The site on this polyketide cyclase/dehydrase from Wickerhamomyces poses a problem of fit. It mixes leucines, aromatic rings, prolines and glycines across helices, strands and loops, and a small helical binder has to cover that uneven, largely nonpolar surface while keeping its own fold.

The target sequence is: MGRLFVNTEVEINAPPSKVREILLDFKTYNDWNTLIRDPKIEKSSSNSQDPFKLIKGDVLKFFFIPLNGTGYPVVETNTEQEFSWLGVGGHRLIFSGLHFFKFKSIDDGKKTILVHGEDFTGLLVGPFKWFKGGEKEVEKGYTQLSNVIKQRAETSNL

The starting minibinder, 66 residues long, is: NDEEAAKAMFASMFENVRKAIKEGKIKDPEKVIKAIEKIMTNILDPDDKEEFLKQLEKLKKDIEKQ

Folding the sequences together gives this model.
Amino acid sequence: MGRLFVNTEVEINAPPSKVREILLDFKTYNDWNTLIRDPKIEKSSSNSQDPFKLIKGDVLKFFFIPLNGTGYPVVETNTEQEFSWLGVGGHRLIFSGLHFFKFKSIDDGKKTILVHGEDFTGLLVGPFKWFKGGEKEVEKGYTQLSNVIKQRAETSNL
Amino acid sequence: NDEEAAKAMFASMFENVRKAIKEGKIKDPEKVIKAIEKIMTNILDPDDKEEFLKQLEKLKKDIEKQ
């Protein structure tokens, strides 16, 4: 059983709530998100299309650019401190990933350390690392997205 | 990517899939095979895709005989 753990950090000169707002703004993903397109709430326990109301077990529909494919990740955490989901490729033993964004408050809530990573597991992790460049290439892509989020948070006064 | 290294990697992966199916950890092998095909064909270079599909087809035939 293969495992790949990715963990990146970026300092953002904006409050954690601002960073979280950007990540939950599904309506604009196609304008800026370098990893995910066409986000939708596929199944919600609250019957709401508001991403702020997502809870553990709610089902999303994302097109994942690096995989050139649509997935249906299940929300794991949606709090002021963390937004995360579990994606499963066919079966948990084959390919799964816990994708997380953690919003660490610093400088009395004026700045954020955005922790962005994923814990990949499954039988396809070995081939994935081989053909997609492994940990460093995944870190590069995740850091790219985090830098886009940083720019939006630091230039946005919404 | 070395052609022989990729071939060995696919063989190892498929052997692990066969083992998981034999042990009853995968209830719907046909669904899992479709997912493996979809994921891998989206990440493989054309040169490696042919060998991957060859081994995948062998897995499909082995499962059909079960």

All structures and binding effects here are computational predictions, with no experimental measurement behind them. At the start, the binder's first helix lies along the target's L123, L124, P127, W130 and F131. Its second helix runs from the target's H91 and I94, past F95, to F128 and K132. Each design is made from the baseline, the best design so far, and compared with it.

D2A leaves the binder predicted to be equally good. This position at the start of the first helix only grazes the target's W130, as aspartate or as alanine, so the acid seems to contribute little. The baseline keeps D2.

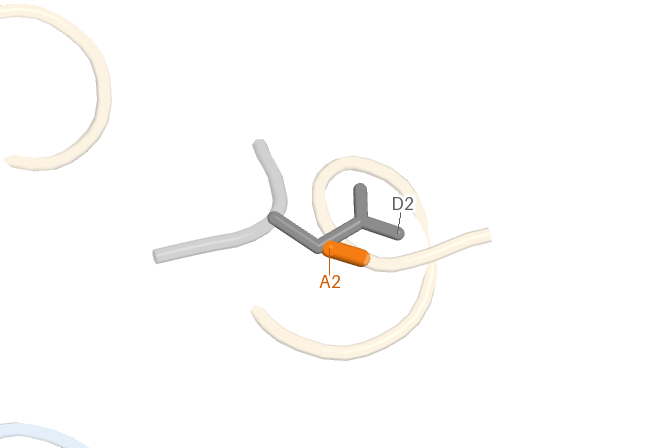
D2A, with no target residue close enough to draw; close-ups show old side chains in gray, new ones in orange and target residues in blue. Each close-up shows one of several predicted models, with close polar atoms joined by dashes; the description keeps to bonds found in a majority of the models.

Following I39K, the target is expected to be bound less well than by the baseline. From the second helix, the binder's I39 rests against the target's G89, F95 and L124, whereas the lysine variant cannot be placed with confidence. A charged amine is probably hard to accommodate in such a nonpolar spot. I39 stays.

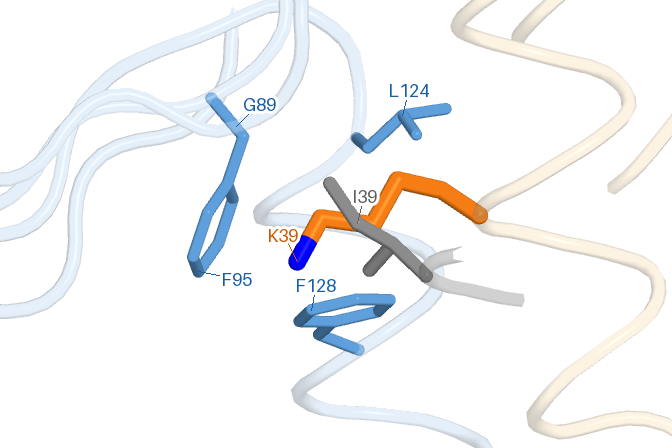
I39K beside the target's G89, F95, L124 and F128.

D2R with N42G is predicted to bind better than the baseline. At binder position 2, a glancing contact moves from the target's W130 to F131. In the second helix, N42 gives up a hydrogen bond to the backbone of the target's L67, which glycine only brushes. That bond is evidently dispensable, but the contacts do not explain the gain or say which mutation causes it. Both enter the baseline.

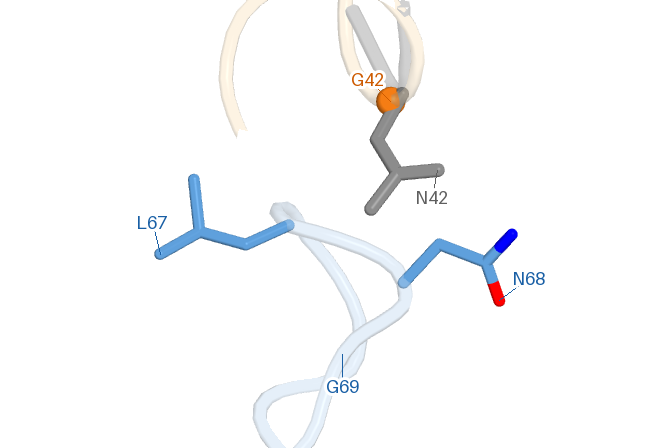
N42G beside the target's L67, N68 and G69.

The R2E and D48A variant probably binds about as well as the baseline, according to the prediction. Glutamate at binder position 2 has no lasting target contact, and alanine in the third helix meets the target's F131 as D48 does. Neither charge appears important, and neither mutation is kept.

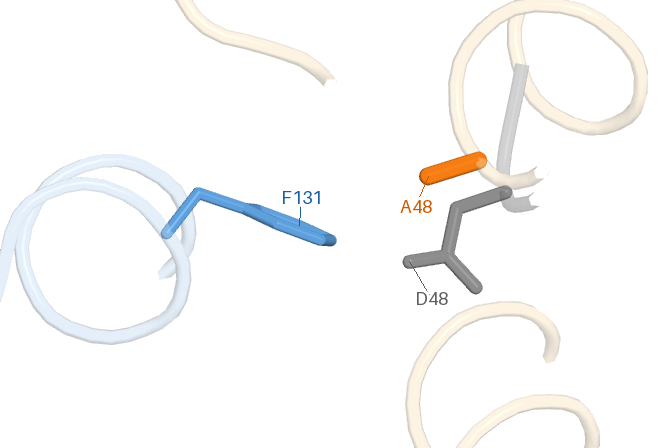
D48A beside the target's F131.

The M13V variant shows improved predicted binding. In the first helix, methionine lies against the target's L124 and P127. Valine keeps only P127, while the binder's D45 gains a contact with the target's F131. A compact side chain may let the helices settle more favorably, even though it touches less itself. V13 joins the baseline.

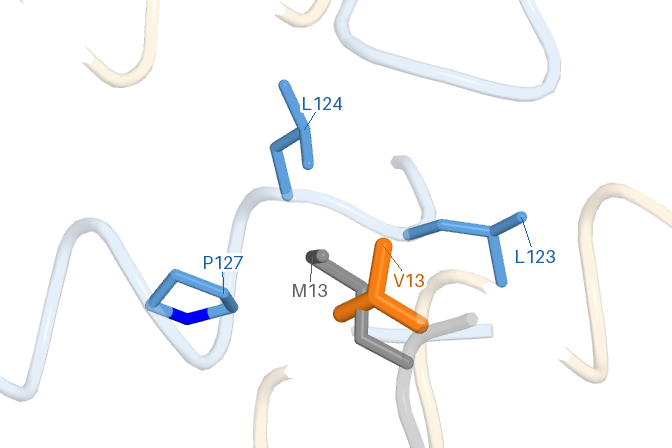
M13V beside the target's L123, L124 and P127.

M40R with L44F leaves a far weaker binder in the prediction. In the baseline, the binder's M40 covers the target's L124 and P127 from the second helix, and L44 in the following loop meets the target's F131. The variant has no reliable bound position. Burying arginine against leucine and proline is a plausible cause, though the bulkier phenylalanine may also contribute. Both are dropped.

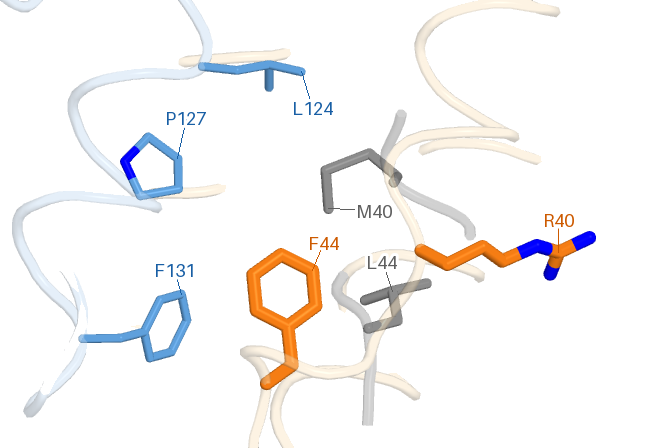
M40R and L44F beside the target's L124, P127 and F131.

Following A5K and K25E, the target should be bound about as well as by the baseline, as modelled. Lysine in the first helix lies on the target's W130 just as alanine does. In the loop after that helix, E25 keeps the backbone hydrogen bond to the target's H91 and the contact with L93, and adds a salt bridge to the target's R92. The pair may gain little because water competes for its charges. Elsewhere, the binder's V13 reaches the target's L124 and D45 leaves the target's F131. The baseline is unchanged.

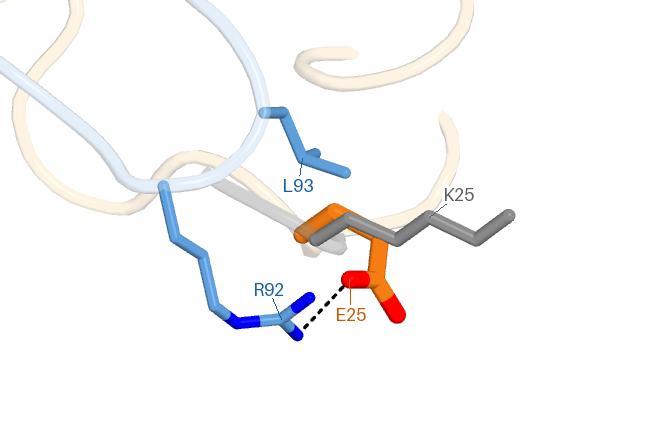
K25E beside the target's R92 and L93.

V17E is predicted to bind far worse than the baseline. The binder's V17, in the first helix, only skims the target's I94 and L123, yet with glutamate no confident complex forms. The acid probably loses water among nonpolar neighbors with nothing to compensate, so even a lightly touching position can be sensitive to charge. The mutation is dropped.

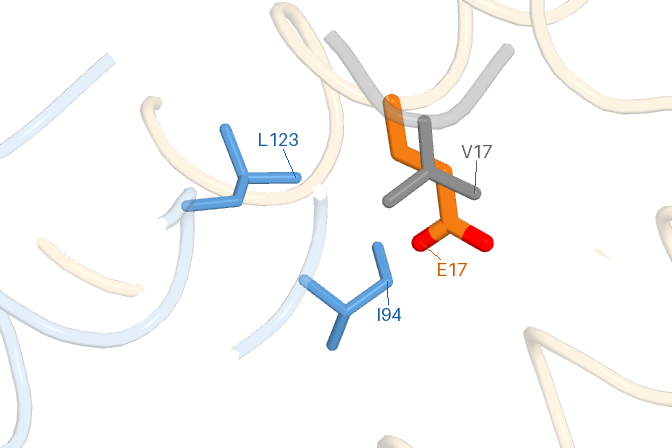
V17E beside the target's I94 and L123.

The K31Y, I39E and I43P variant probably binds far worse, by the computed comparison. All three sit in the second helix, where K31 grazes the target's G90, I39 covers the target's G89, F95 and L124, and I43 meets the target's L67, F128 and K132. The variant's placement is uncertain. Glutamate puts a charge where lysine already fares poorly, and proline can disrupt a helix, but the effects cannot be separated. None is kept.

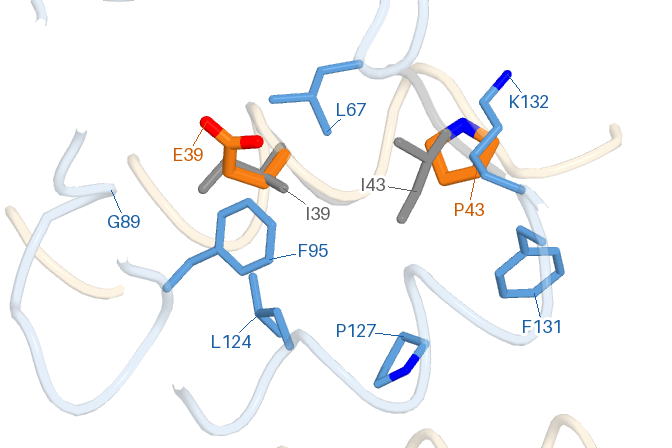
I43P and I39E, with the variant laid onto the earlier design's pose, beside the target's L67, G89, F95, L124, P127, F131 and K132.

The V13Y variant shows greatly reduced predicted binding. Tyrosine extends this first-helix contact from the target's P127 to L123 and L124 as well. However, the binder's I39, I43 and D45 lose their contacts with the target's F95, F128 and F131, respectively. The ring seems to act as a wedge that displaces the second helix, consistent with valine also outperforming methionine here. V13 stays.

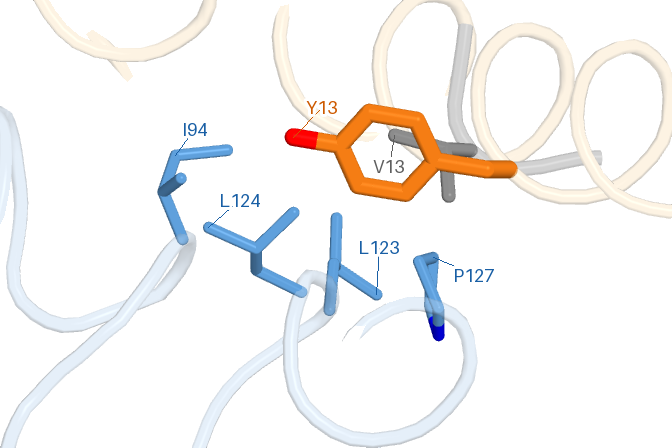
V13Y beside the target's I94, L123, L124 and P127.

N16G, K38S and G42A together leave the binder about equally good in the prediction. In the first helix, glycine loosens the contact with the target's L123. In the second, serine loses a faint touch on the target's T70, while alanine sits more firmly on the target's L67. The binder's V13 again gains the target's L124 as D45 loses F131. These changes may be minor or may cancel, and the baseline stands.

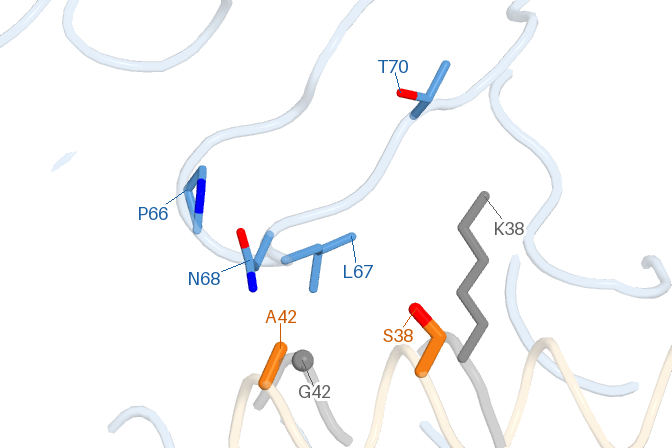
G42A and K38S beside the target's P66, L67, N68 and T70.

Following N16K, V17A and A35G, the target is expected to be bound better than by the baseline. In the first helix, lysine retains asparagine's contact with the target's L123, and A17 still brushes that leucine but no longer the target's I94. In the second, G35 skims the target's G89 and G90 as alanine does. Smaller side chains may allow a closer fit, but the contacts hardly change and no single mutation can take the credit. All three enter the baseline.

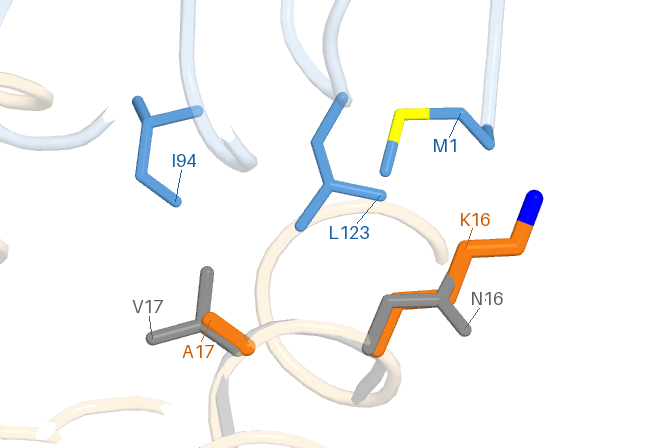
N16K and V17A beside the target's M1, I94 and L123.

A20Y with V32A is predicted to improve on the baseline. Late in the first helix, A20 scarcely reaches the target's L93, whereas tyrosine lies against both L93 and the target's M1. In the second helix, alanine reduces valine's contacts with the target's H91 and I94 to light touches and also grazes G90. The binder's I26 now meets the target's I94, while K25 leaves the target's L93. The ring plausibly covers spare nonpolar surface as the smaller residue makes room, though neither is tested alone. Both are carried forward.

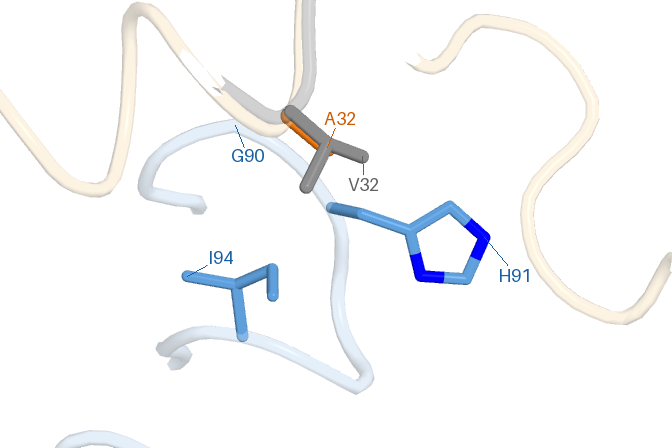
V32A beside the target's G90, H91 and I94.

The K38V and L44I variant probably binds worse, as modelled. In this baseline, the binder's K38 donates a hydrogen bond to the backbone of the target's T70. Valine cannot, and only brushes the target's L67. Isoleucine in the loop largely withdraws from the target's F131. Despite new contacts from the binder's A6, I36 and I39, its I43 loses the target's L67, F128 and K132, suggesting that this end of the second helix shifts. Neither mutation is kept.

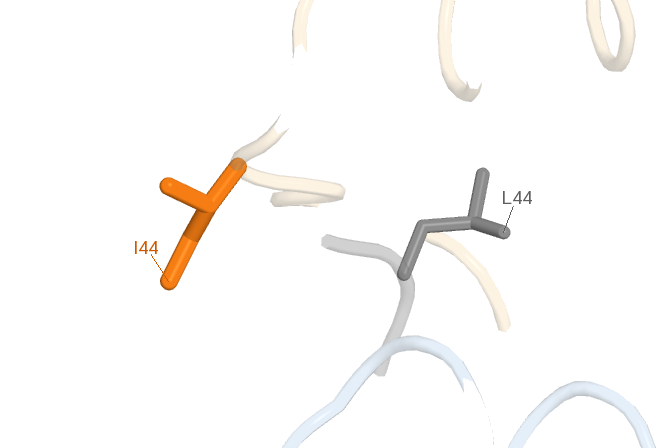
L44I, with the old binder laid onto the new pose and no target residue close enough to draw.

The G35Q and M40L variant shows far poorer predicted binding. From the second helix, glutamine presses on the target's G89 and G90, which glycine merely skims, and leucine keeps methionine's contacts with the target's L124 and P127. The binder's Y20 loses the target's M1, while K25 regains the target's L93. Crowding at the glycines or a poorer fit of the branched leucine could be responsible, but the contacts do not account for so large a drop. Both are dropped.

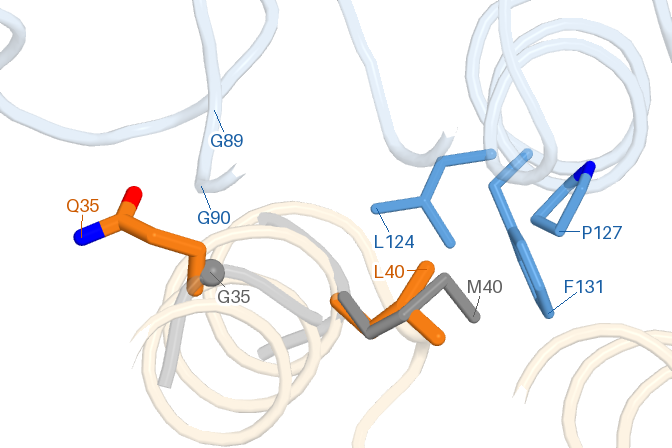
M40L and G35Q beside the target's G89, G90, L124, P127 and F131.

K38P with L44M leaves a much weaker binder in the prediction. Proline removes the hydrogen bond to the target's T70, while methionine in the loop still rests on the target's F131. Serine at position 38 is tolerated in an earlier design, so distortion of the second helix by proline is a reasonable suspect, though L44M is not cleared. The baseline stands.

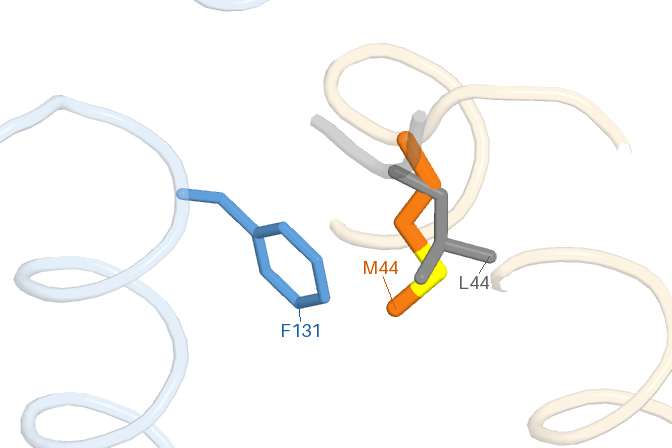
L44M beside the target's F131.

Following F10Q and A32G, the target is expected to be bound less well than by the baseline. In the first helix, glutamine abandons the contact between the binder's F10 and the target's F131. In the second, glycine loses a light touch on the target's H91. New contacts from the binder's V13, K25 and I43 do not compensate. Lost aromatic packing and a more flexible helix may both contribute, and neither mutation is kept.

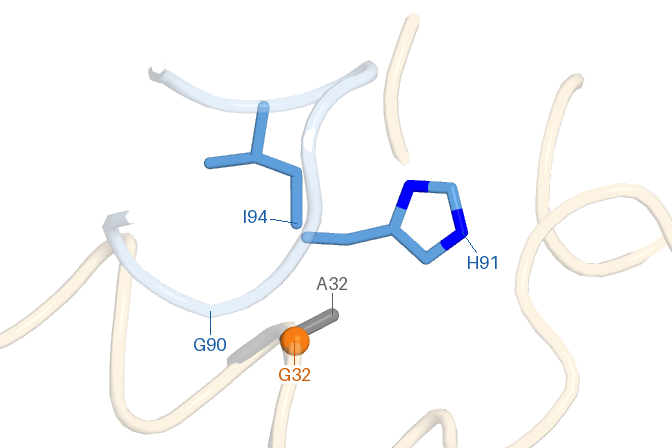
A32G beside the target's G90, H91 and I94.

The best design overall carries D2R, M13V, N16K, V17A, A20Y, V32A, A35G and N42G. It is predicted to bind far better than the starting design, with a confidently modelled interface.

Its sequence is: NREEAAKAMFASVFEKARKYIKEGKIKDPEKAIKGIEKIMTGILDPDDKEEFLKQLEKLKKDIEKQ

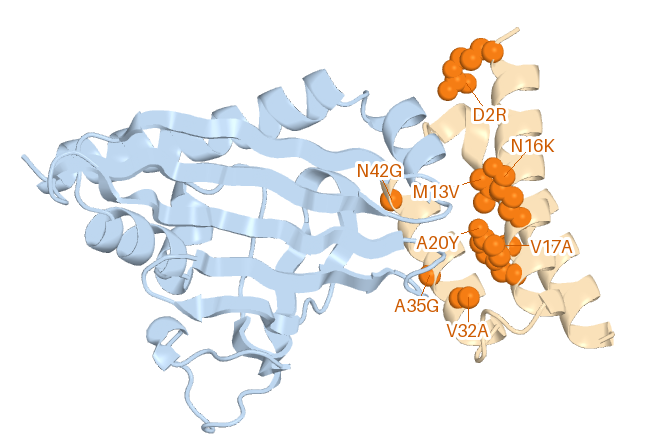
The final complex, with the target in pale blue, the binder in pale orange and side chains that differ from the start as orange spheres.

The predictions favor a nonpolar, closely fitted face on the binder. Its I39 covers the target's F95 and L124, its M40 the target's L124 and P127, and its I43 the target's L67, F128, F131 and K132. The binder's M9, F10 and L44 also gather around the target's F131, while I26 and I36 cover the target's I94. Binder position 13, facing the target's L123 and P127, does best with compact valine. Small residues at binder positions 17, 32, 35 and 42, tyrosine at 20 and lysine at 16 all belong to favorable combinations, although their separate effects are unknown. The binder's K38 adds a hydrogen bond to the target's T70 backbone.

The clearest things to avoid in the binder are an acid at 17, a charge at 39 and a bulky ring at 13. Arginine or leucine at 40, glutamine at 10 or 35, replacements for L44 and proline in the second helix are suspect on the evidence of combined mutations. Charge changes at binder positions 2, 5, 25 and 48 show no clear benefit of their own, so the predictions favor attention to side-chain size and shape along the nonpolar face.